Mutations in a nanobody against a Thalassoglobus DUF2007 domain-containing protein

Target sequence: MSDENLVPIYTTRDISKADVIRAALEGEGIRCEMENEHQGGFTGVTKVRLFVLEGDKDKAVEFIDVHEDGDETDDPA

Starting nanobody sequence: QVQLQESGGGLVQAGGSLRLSCAASGSSSIFKIYGWYRQAPGKQREFVAISTILGDNEAGSVKGRFTISRDNAKNTVYLQMNSLEPEDTAVYYCNVLVKNTLYWGQGTQVTVSA

This is the structural model for those sequences.
Amino acid sequence: MSDENLVPIYTTRDISKADVIRAALEGEGIRCEMENEHQGGFTGVTKVRLFVLEGDKDKAVEFIDVHEDGDETDDPA
Amino acid sequence: QVQLQESGGGLVQAGGSLRLSCAASGSSSIFKIYGWYRQAPGKQREFVAISTILGDNEAGSVKGRFTISRDNAKNTVYLQMNSLEPEDTAVYYCNVLVKNTLYWGQGTQVTVSA
């Protein structure tokens, strides 16, 4: 039985950005589920979260970190 | 600060081919994730293809017919579309993800006639 828990690894307010990251992870062979973060009350989808299997967590986080790193001009304030 | 310009769209008969290009410009960013999405009239924007530094992937509905590729020296991503079908008719958008910000092009129309 391979029922690993899905764990959150990424949160954003931009659904399109979440889908890009999900598609990238799927391309690496990492199953990735996108779910709305619970907001309570009357808000629509204001945050989305990406989930991966617990066994894939470290690989997924490293993938995201590698792809967010590499521009020396970020944080110009 | 990042600007994207798609090109290569147009009208083509079913069974034909087109090659889309998307040139990214702006700051000195290294572009690591390029994507292609499309939106047909009356439908939601859908994933078509993605290119990362580790590899490329195409959506199941276009796998085998469409191929994403990139030229990092030119900051350009391409979408080779073969065996086009009328259902492929849509506005095609490229995107890049840079420093947690997703940038989109203006889109290019692809129309596949029967």
């Amino acid at each position: 039985m391979s029922d690993e828990n899905l764990v959150p690894i990424y949160t954003t307010r931009d659904i399109s950005k979440a889908d890009v990251i999900r598609a990238a992870l799927e391309g690496e062979g990492i199953r990735c589920e996108m779910e709305n973060e619970h907001q309570g009350g009357f808000t629509g989808v204001t945050k989305v979260r990406l989930f991966v299997l617990e066994g894939d967590k470290d690989k997924a986080v490293e993938f995201i970190d590698v792809h967010e790193d590499g521009d020396e001009t970020d944080d110009p304030a | 600060q990042v600007q994207l310009q798609e090109s290569g769209g147009g009208l083509v008969q079913a069974g034909g081919s087109l090659r889309l290009s998307c040139a990214a410009s702006g700051s000195s960013s290294i572009f690591k994730i390029y994507g292609w999405y499309r939106q047909a009239p009356g439908k939601q924007r859908e994933f078509v293809a993605i290119s990362t530094i580790l590899g490329d992937n195409e959506a199941g509905s276009v796998k085998g017919r469409f191929t994403i590729s990139r030229d990092n020296a030119k900051n350009t991503v391409y979408l080779q579309m073969n065996s086009l079908e009328p259902e492929d008719t849509a506005v095609y958008y490229c995107n890049v993800l840079v420093k947690n910000t997703l940038y989109w092009g203006q889109g290019t129309q692809v129309t596949v006639s029967a």

The site on this DUF2007 domain-containing protein comprised a helical stretch from Ser16 to Glu28, another carrying Phe63 and His67, and the acidic loop that follows. Residues are numbered sequentially along each chain, not by an antibody scheme. All structures, gains, losses and neutral effects here were computed, not measured. Each step was compared with the best design so far, called the parent sequence.

When the binder's Lys32 was changed to Leu, the complex was predicted to be about as tight. This CDR1 residue lost its hydrogen bonds to the target backbone at Val66 and Asp69 but still lay against His67, suggesting that those bonds added little. Lys32 stayed.

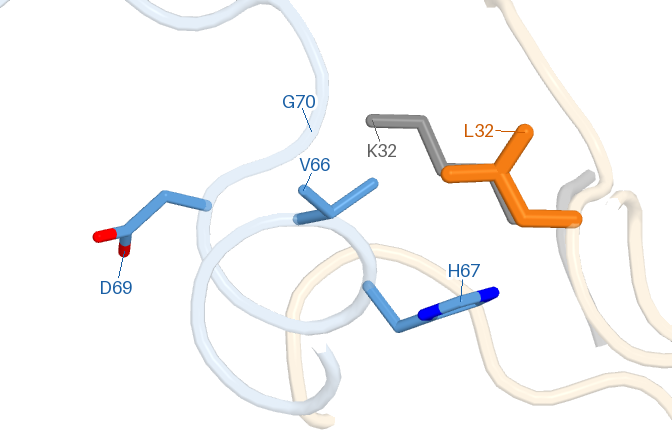
Lys32 to Leu, with the old side chain gray, the new one orange, and target Val66, His67 and Asp69 blue. Each close-up shows one of several predicted models, with close polar atoms joined by dashes; only those that persist from model to model count as bonds in the text.

For Ile33 to Tyr, also in CDR1, the prediction was weaker binding. Isoleucine had rested against target His67. Tyrosine could not be placed reliably, so crowding by its larger ring is only a possible explanation.

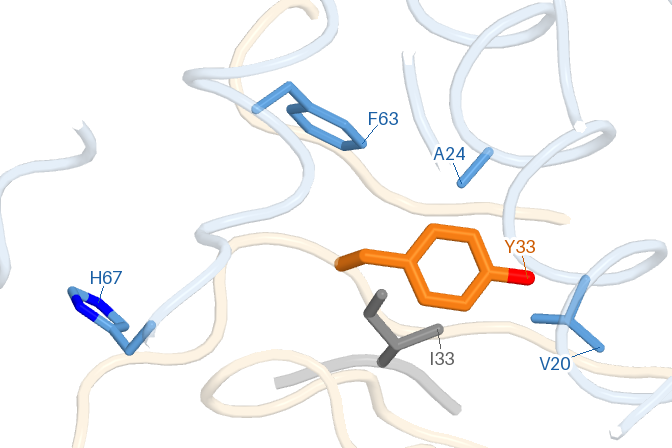
Ile33 to Tyr, with target Val20, Ala24, Phe63 and His67.

As for Asn57 to Arg in CDR2, the variant was expected to bind much like the parent sequence. Arginine traded contact with target Gly27 for a salt bridge to Glu26, while binder Leu54 came off target Phe63. These changes may have cancelled out, and Asn57 stayed.

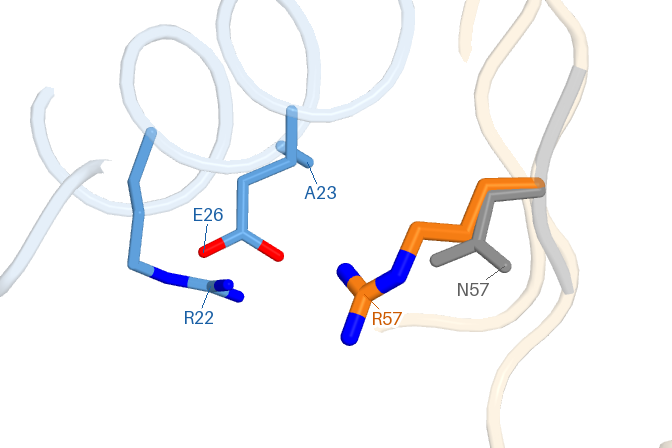
Asn57 to Arg, with the old binder laid onto the new pose beside target Arg22, Ala23 and Glu26.

In the next step, Leu54 to Thr was predicted to strengthen binding. This CDR2 leucine had touched target Glu28 and Phe63, whereas threonine hydrogen-bonded to Glu28. A small hydroxyl-bearing side chain probably suited the carboxylate better than a hydrocarbon did. Thr54 entered the parent sequence.

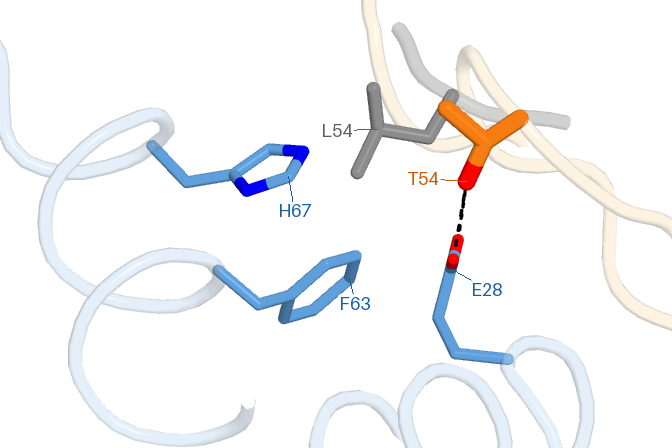
Leu54 to Thr, with target Glu28, Phe63 and His67.

When Asn100 to Tyr was introduced in CDR3, the modelled complex was weaker. The residue kept its backbone hydrogen bond to target Lys17 and added contact with Asp74, so the contacts did not explain the loss.

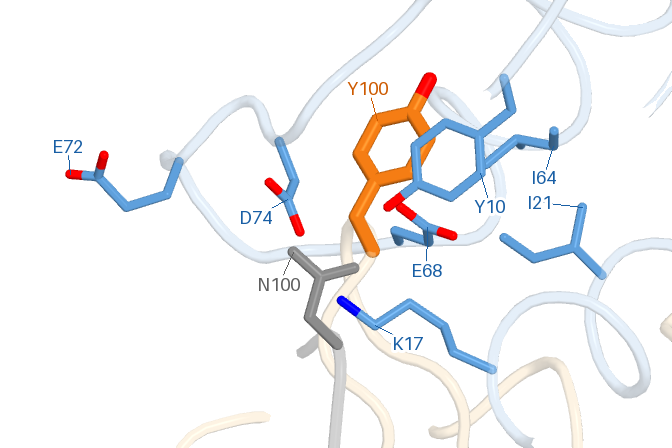
Asn100 to Tyr, with target Lys17, Glu68 and Asp74.

For Ile53 to Val with Leu97 to Val, predicted binding fell. In CDR2, Ile53 had only grazed target Val66, while Val53 lay against His67 and hydrogen-bonded to it through the backbone. In CDR3, shortening Leu97 removed packing against target Lys17 and Ile21, which may have outweighed this and other new contacts.

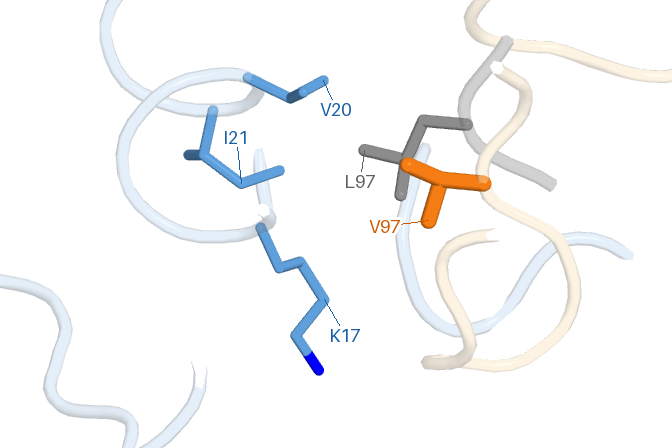
Leu97 to Val, with target Lys17, Val20 and Ile21.

With Ile33 to Ser and Thr52 to Ile, the nanobody was expected to bind more loosely. The small serine lost contact with target His67. Ile52 in CDR2 still met target Ala24 and Phe63 but lacked threonine's hydrogen bond to Glu28. Either loss could have been responsible.

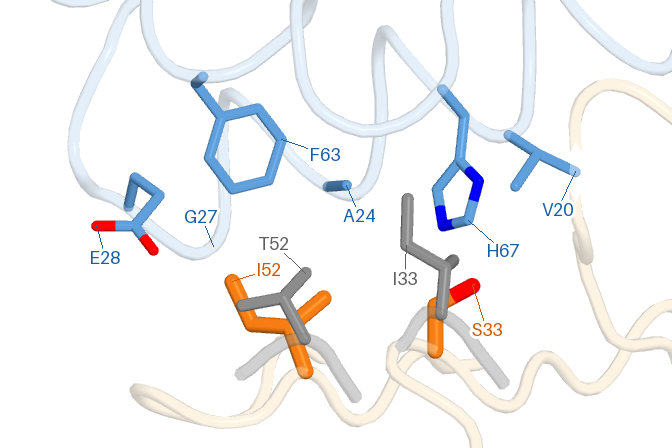
Thr52 to Ile and Ile33 to Ser, with target Ala24, Glu28, Phe63 and His67.

Together, Ile50 to Tyr, Gly55 to Lys, Asn57 to Pro and Leu102 to Ala were predicted to weaken binding greatly. None of the new residues had a dependable placement. Ile50 had covered target Val20, Ala23 and Ala24, and Leu102 had met Ser16 and Val20, so disturbed packing around Val20 was one plausible cause.

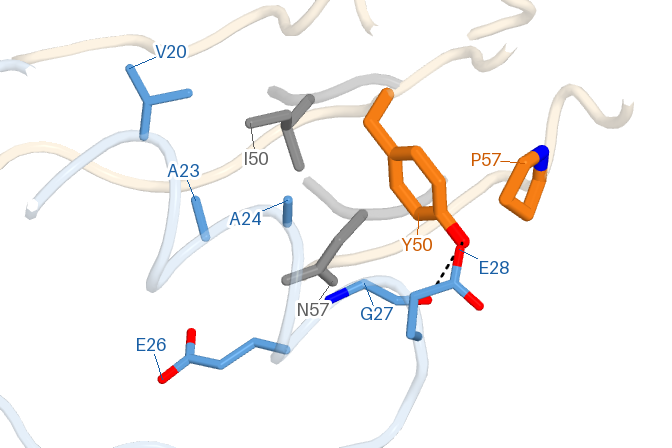
Ile50 to Tyr and Asn57 to Pro, with target Val20, Ala23, Ala24 and Gly27.

When Asp56 to His, Leu97 to Gln, Lys99 to His and Leu102 to Phe were combined, the predicted complex was far weaker. The two CDR3 leucines had covered target Ser16, Lys17, Val20 and Ile21, and Lys99 had touched Asp69. A polar amide and a bulky ring may have fitted poorly in the leucines' places, but the pose was too uncertain to tell.

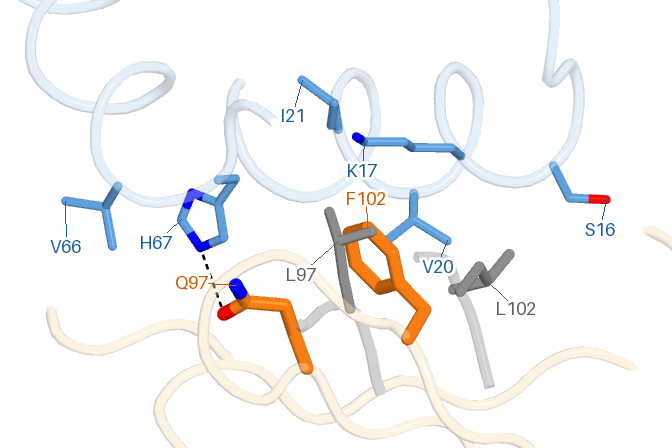
Leu102 to Phe and Leu97 to Gln, with target Ser16, Lys17, Val20 and Ile21.

For Leu97 to Arg with Leu102 to Gly, the prediction was much weaker binding. No reliable pose emerged. Arginine would bring a positive charge near target Lys17, and glycine would remove a side chain covering Val20, so either could have hurt.

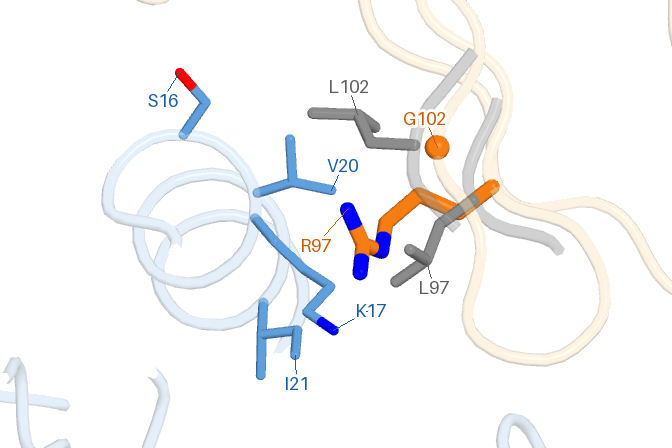
Leu97 to Arg and Leu102 to Gly, laid onto the earlier design's pose beside target Ser16, Lys17, Val20 and Ile21.

As for Lys99 to Ser, computed binding roughly matched the parent sequence. Serine gave up contact with target Asp69 and only brushed Glu68, while binder Leu102 gained contact with target Lys17. The positive charge seemed dispensable despite its acidic neighbours. The mutation was not adopted at this step.

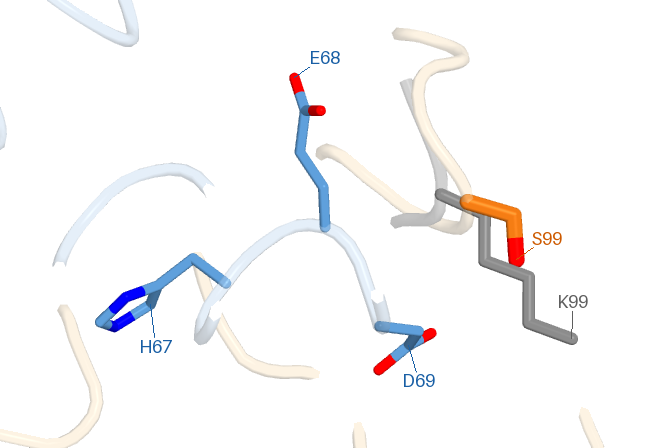
Lys99 to Ser, with target His67, Glu68 and Asp69.

In combination, Ile53 to Leu, Gly55 to Lys, Lys99 to Ser and Asn100 to Tyr were predicted to strengthen binding. Leu53 lay against target His67 and bonded to it through the backbone, and Lys55 reached target Gly27. Tyr100 kept the bond to target Lys17, settled against Glu68 and Asp69, and formed a backbone-to-backbone hydrogen bond with Glu68. Alone, Tyr100 had been unfavorable and Ser99 neutral, so the tyrosine's fit may have depended on its neighbours. No single mutation could be credited, and all four were carried forward.

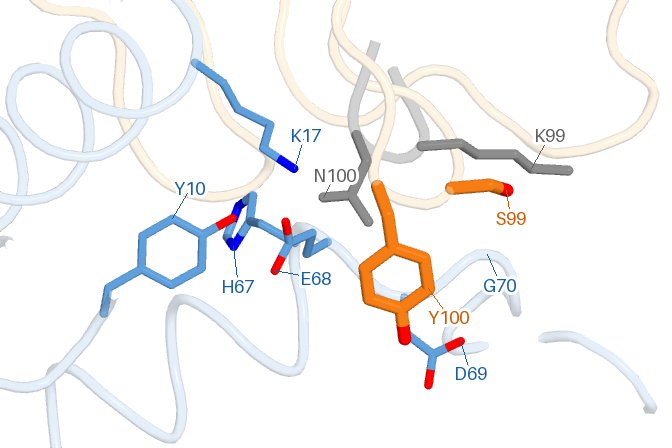
Asn100 to Tyr and Lys99 to Ser, with target Lys17, Glu68, Asp69 and Gly70.

When Ile30 to Pro and Glu58 to Tyr were introduced, the modelled complex was tighter. Neither old residue had steadily touched the target, nor did Tyr58, and Pro30 only skimmed target Gly70, Glu72 and Thr73. Binder Asn57 gained a hydrogen bond to the backbone of target Ala23. Stiffening CDR1 or removing a negative charge near an acidic target might have helped, though direct contacts explained little. Both mutations were kept.

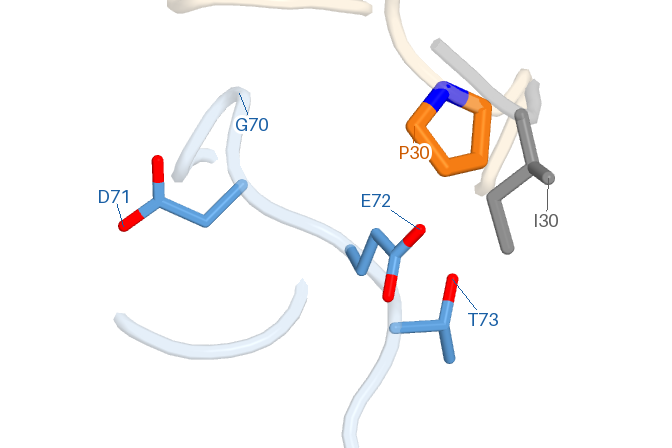
Ile30 to Pro, with target Gly70, Asp71, Glu72 and Thr73.

For Tyr34 to Trp with Asp56 to Thr, predicted binding declined. Position 34 made no lasting target contact in either form, and Thr56 scarcely reached target Gly27. Binder Tyr100 lost its backbone bond to target Glu68 and its contact with Asp69, suggesting an indirect effect.

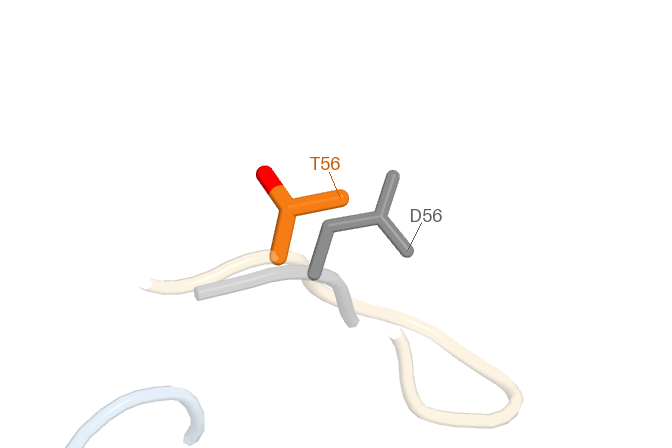
Asp56 to Thr, with no target residue close enough to draw.

With Leu53 to Asn and Asn57 to His, the nanobody was expected to bind far more loosely. Asn53 lost the packing and backbone bond to target His67, while His57 touched Glu26 and Gly27 but lost the bond to Ala23. Binder Lys32, Thr52 and Tyr100 also lost interactions along target His67 to Asp69, so the disturbance seemed to spread beyond CDR2.

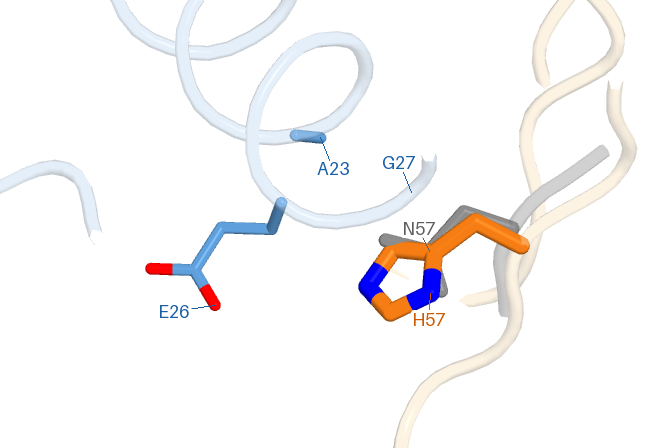
Asn57 to His, with target Ala23, Glu26 and Gly27.

Together, Lys32 to Ser, Thr52 to Val, Thr54 to Leu and Leu97 to Glu were predicted to weaken binding sharply. The new contacts could not be assigned with confidence. Possible causes included removing the Thr54 hydroxyl beside target Glu28 and placing a charge against hydrophobic target Ile21.

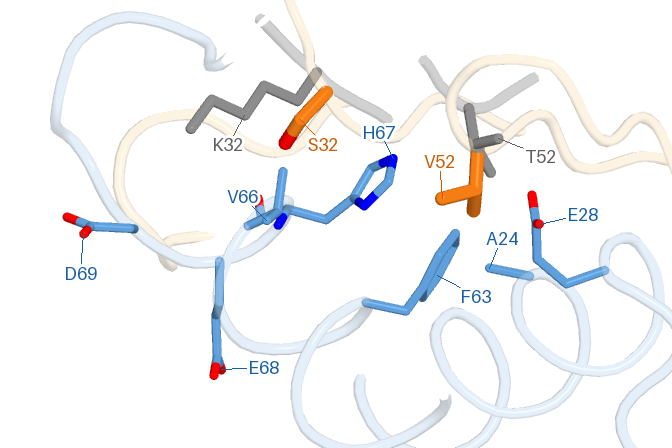
Thr52 to Val and Lys32 to Ser, laid onto the earlier design's pose beside target Ala24, Phe63, His67 and Asp69.

When Tyr34 to Trp was introduced alone, the computed complex was weaker. Neither residue steadily touched the target, yet binder Lys32 and Tyr100 lost their bonds to the target backbone at Asp69 and Glu68, respectively. The larger ring may have shifted the binding loops, and a new bond from framework Arg45 to target Ser16 apparently did not compensate.

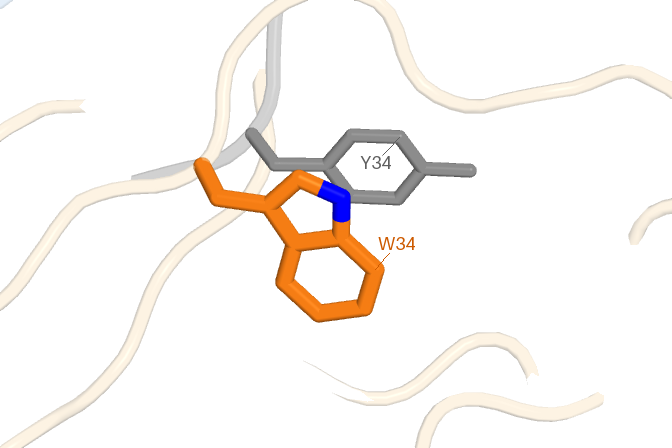
Tyr34 to Trp, with no target residue close enough to draw.

For Ser28 to Asn in CDR1, predicted binding was essentially unchanged. Neither side chain made a lasting contact with the target, and Ser28 stayed.

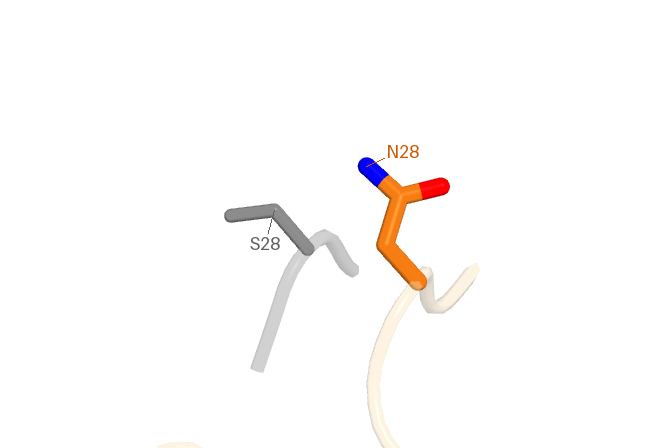
Ser28 to Asn, with no target residue close enough to draw.

The best design overall carried Ile30 to Pro, Ile53 to Leu, Leu54 to Thr, Gly55 to Lys, Glu58 to Tyr, Lys99 to Ser and Asn100 to Tyr. It was predicted to bind far better than the starting nanobody, with moderate confidence in its interface.

Final sequence: QVQLQESGGGLVQAGGSLRLSCAASGSSSPFKIYGWYRQAPGKQREFVAISTLTKDNYAGSVKGRFTISRDNAKNTVYLQMNSLEPEDTAVYYCNVLVSYTLYWGQGTQVTVSA

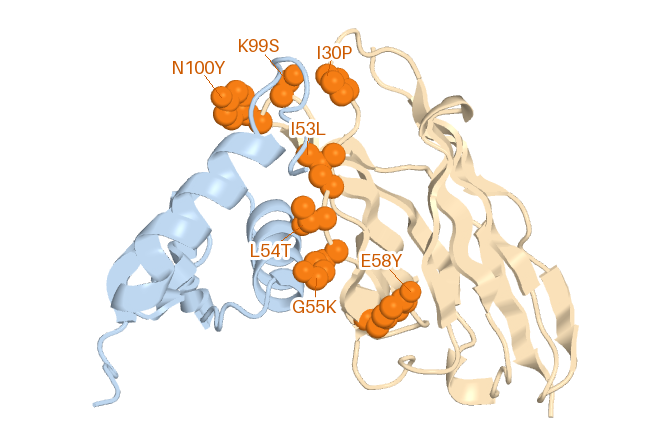
The final complex, with the target pale blue, the binder pale orange and side chains that differ from the start as orange spheres.

The predictions favored aliphatic side chains over the target's Lys17 to Ala24 stretch, supplied by binder Ile50, Leu97 and Leu102, although these were only ever mutated in combinations. Framework Tyr37, Phe47 and Trp104 met the same helix but went untested. Around target His67, the favored arrangement had hydrophobic Ile33 and Leu53 with a small Thr52. Beside target Glu28, the clearest preference was for a small hydrogen-bond donor, Thr54. Binder Asn57 and Tyr100 bonded to the target backbone, though Tyr100 was favored only with its accompanying mutations. Positive charge at binder positions 32, 57 and 99 made little difference. The predictions argued against tyrosine at 33, tryptophan at 34, and combinations that shortened the CDR3 leucines or put polar or charged residues at 53 or 97.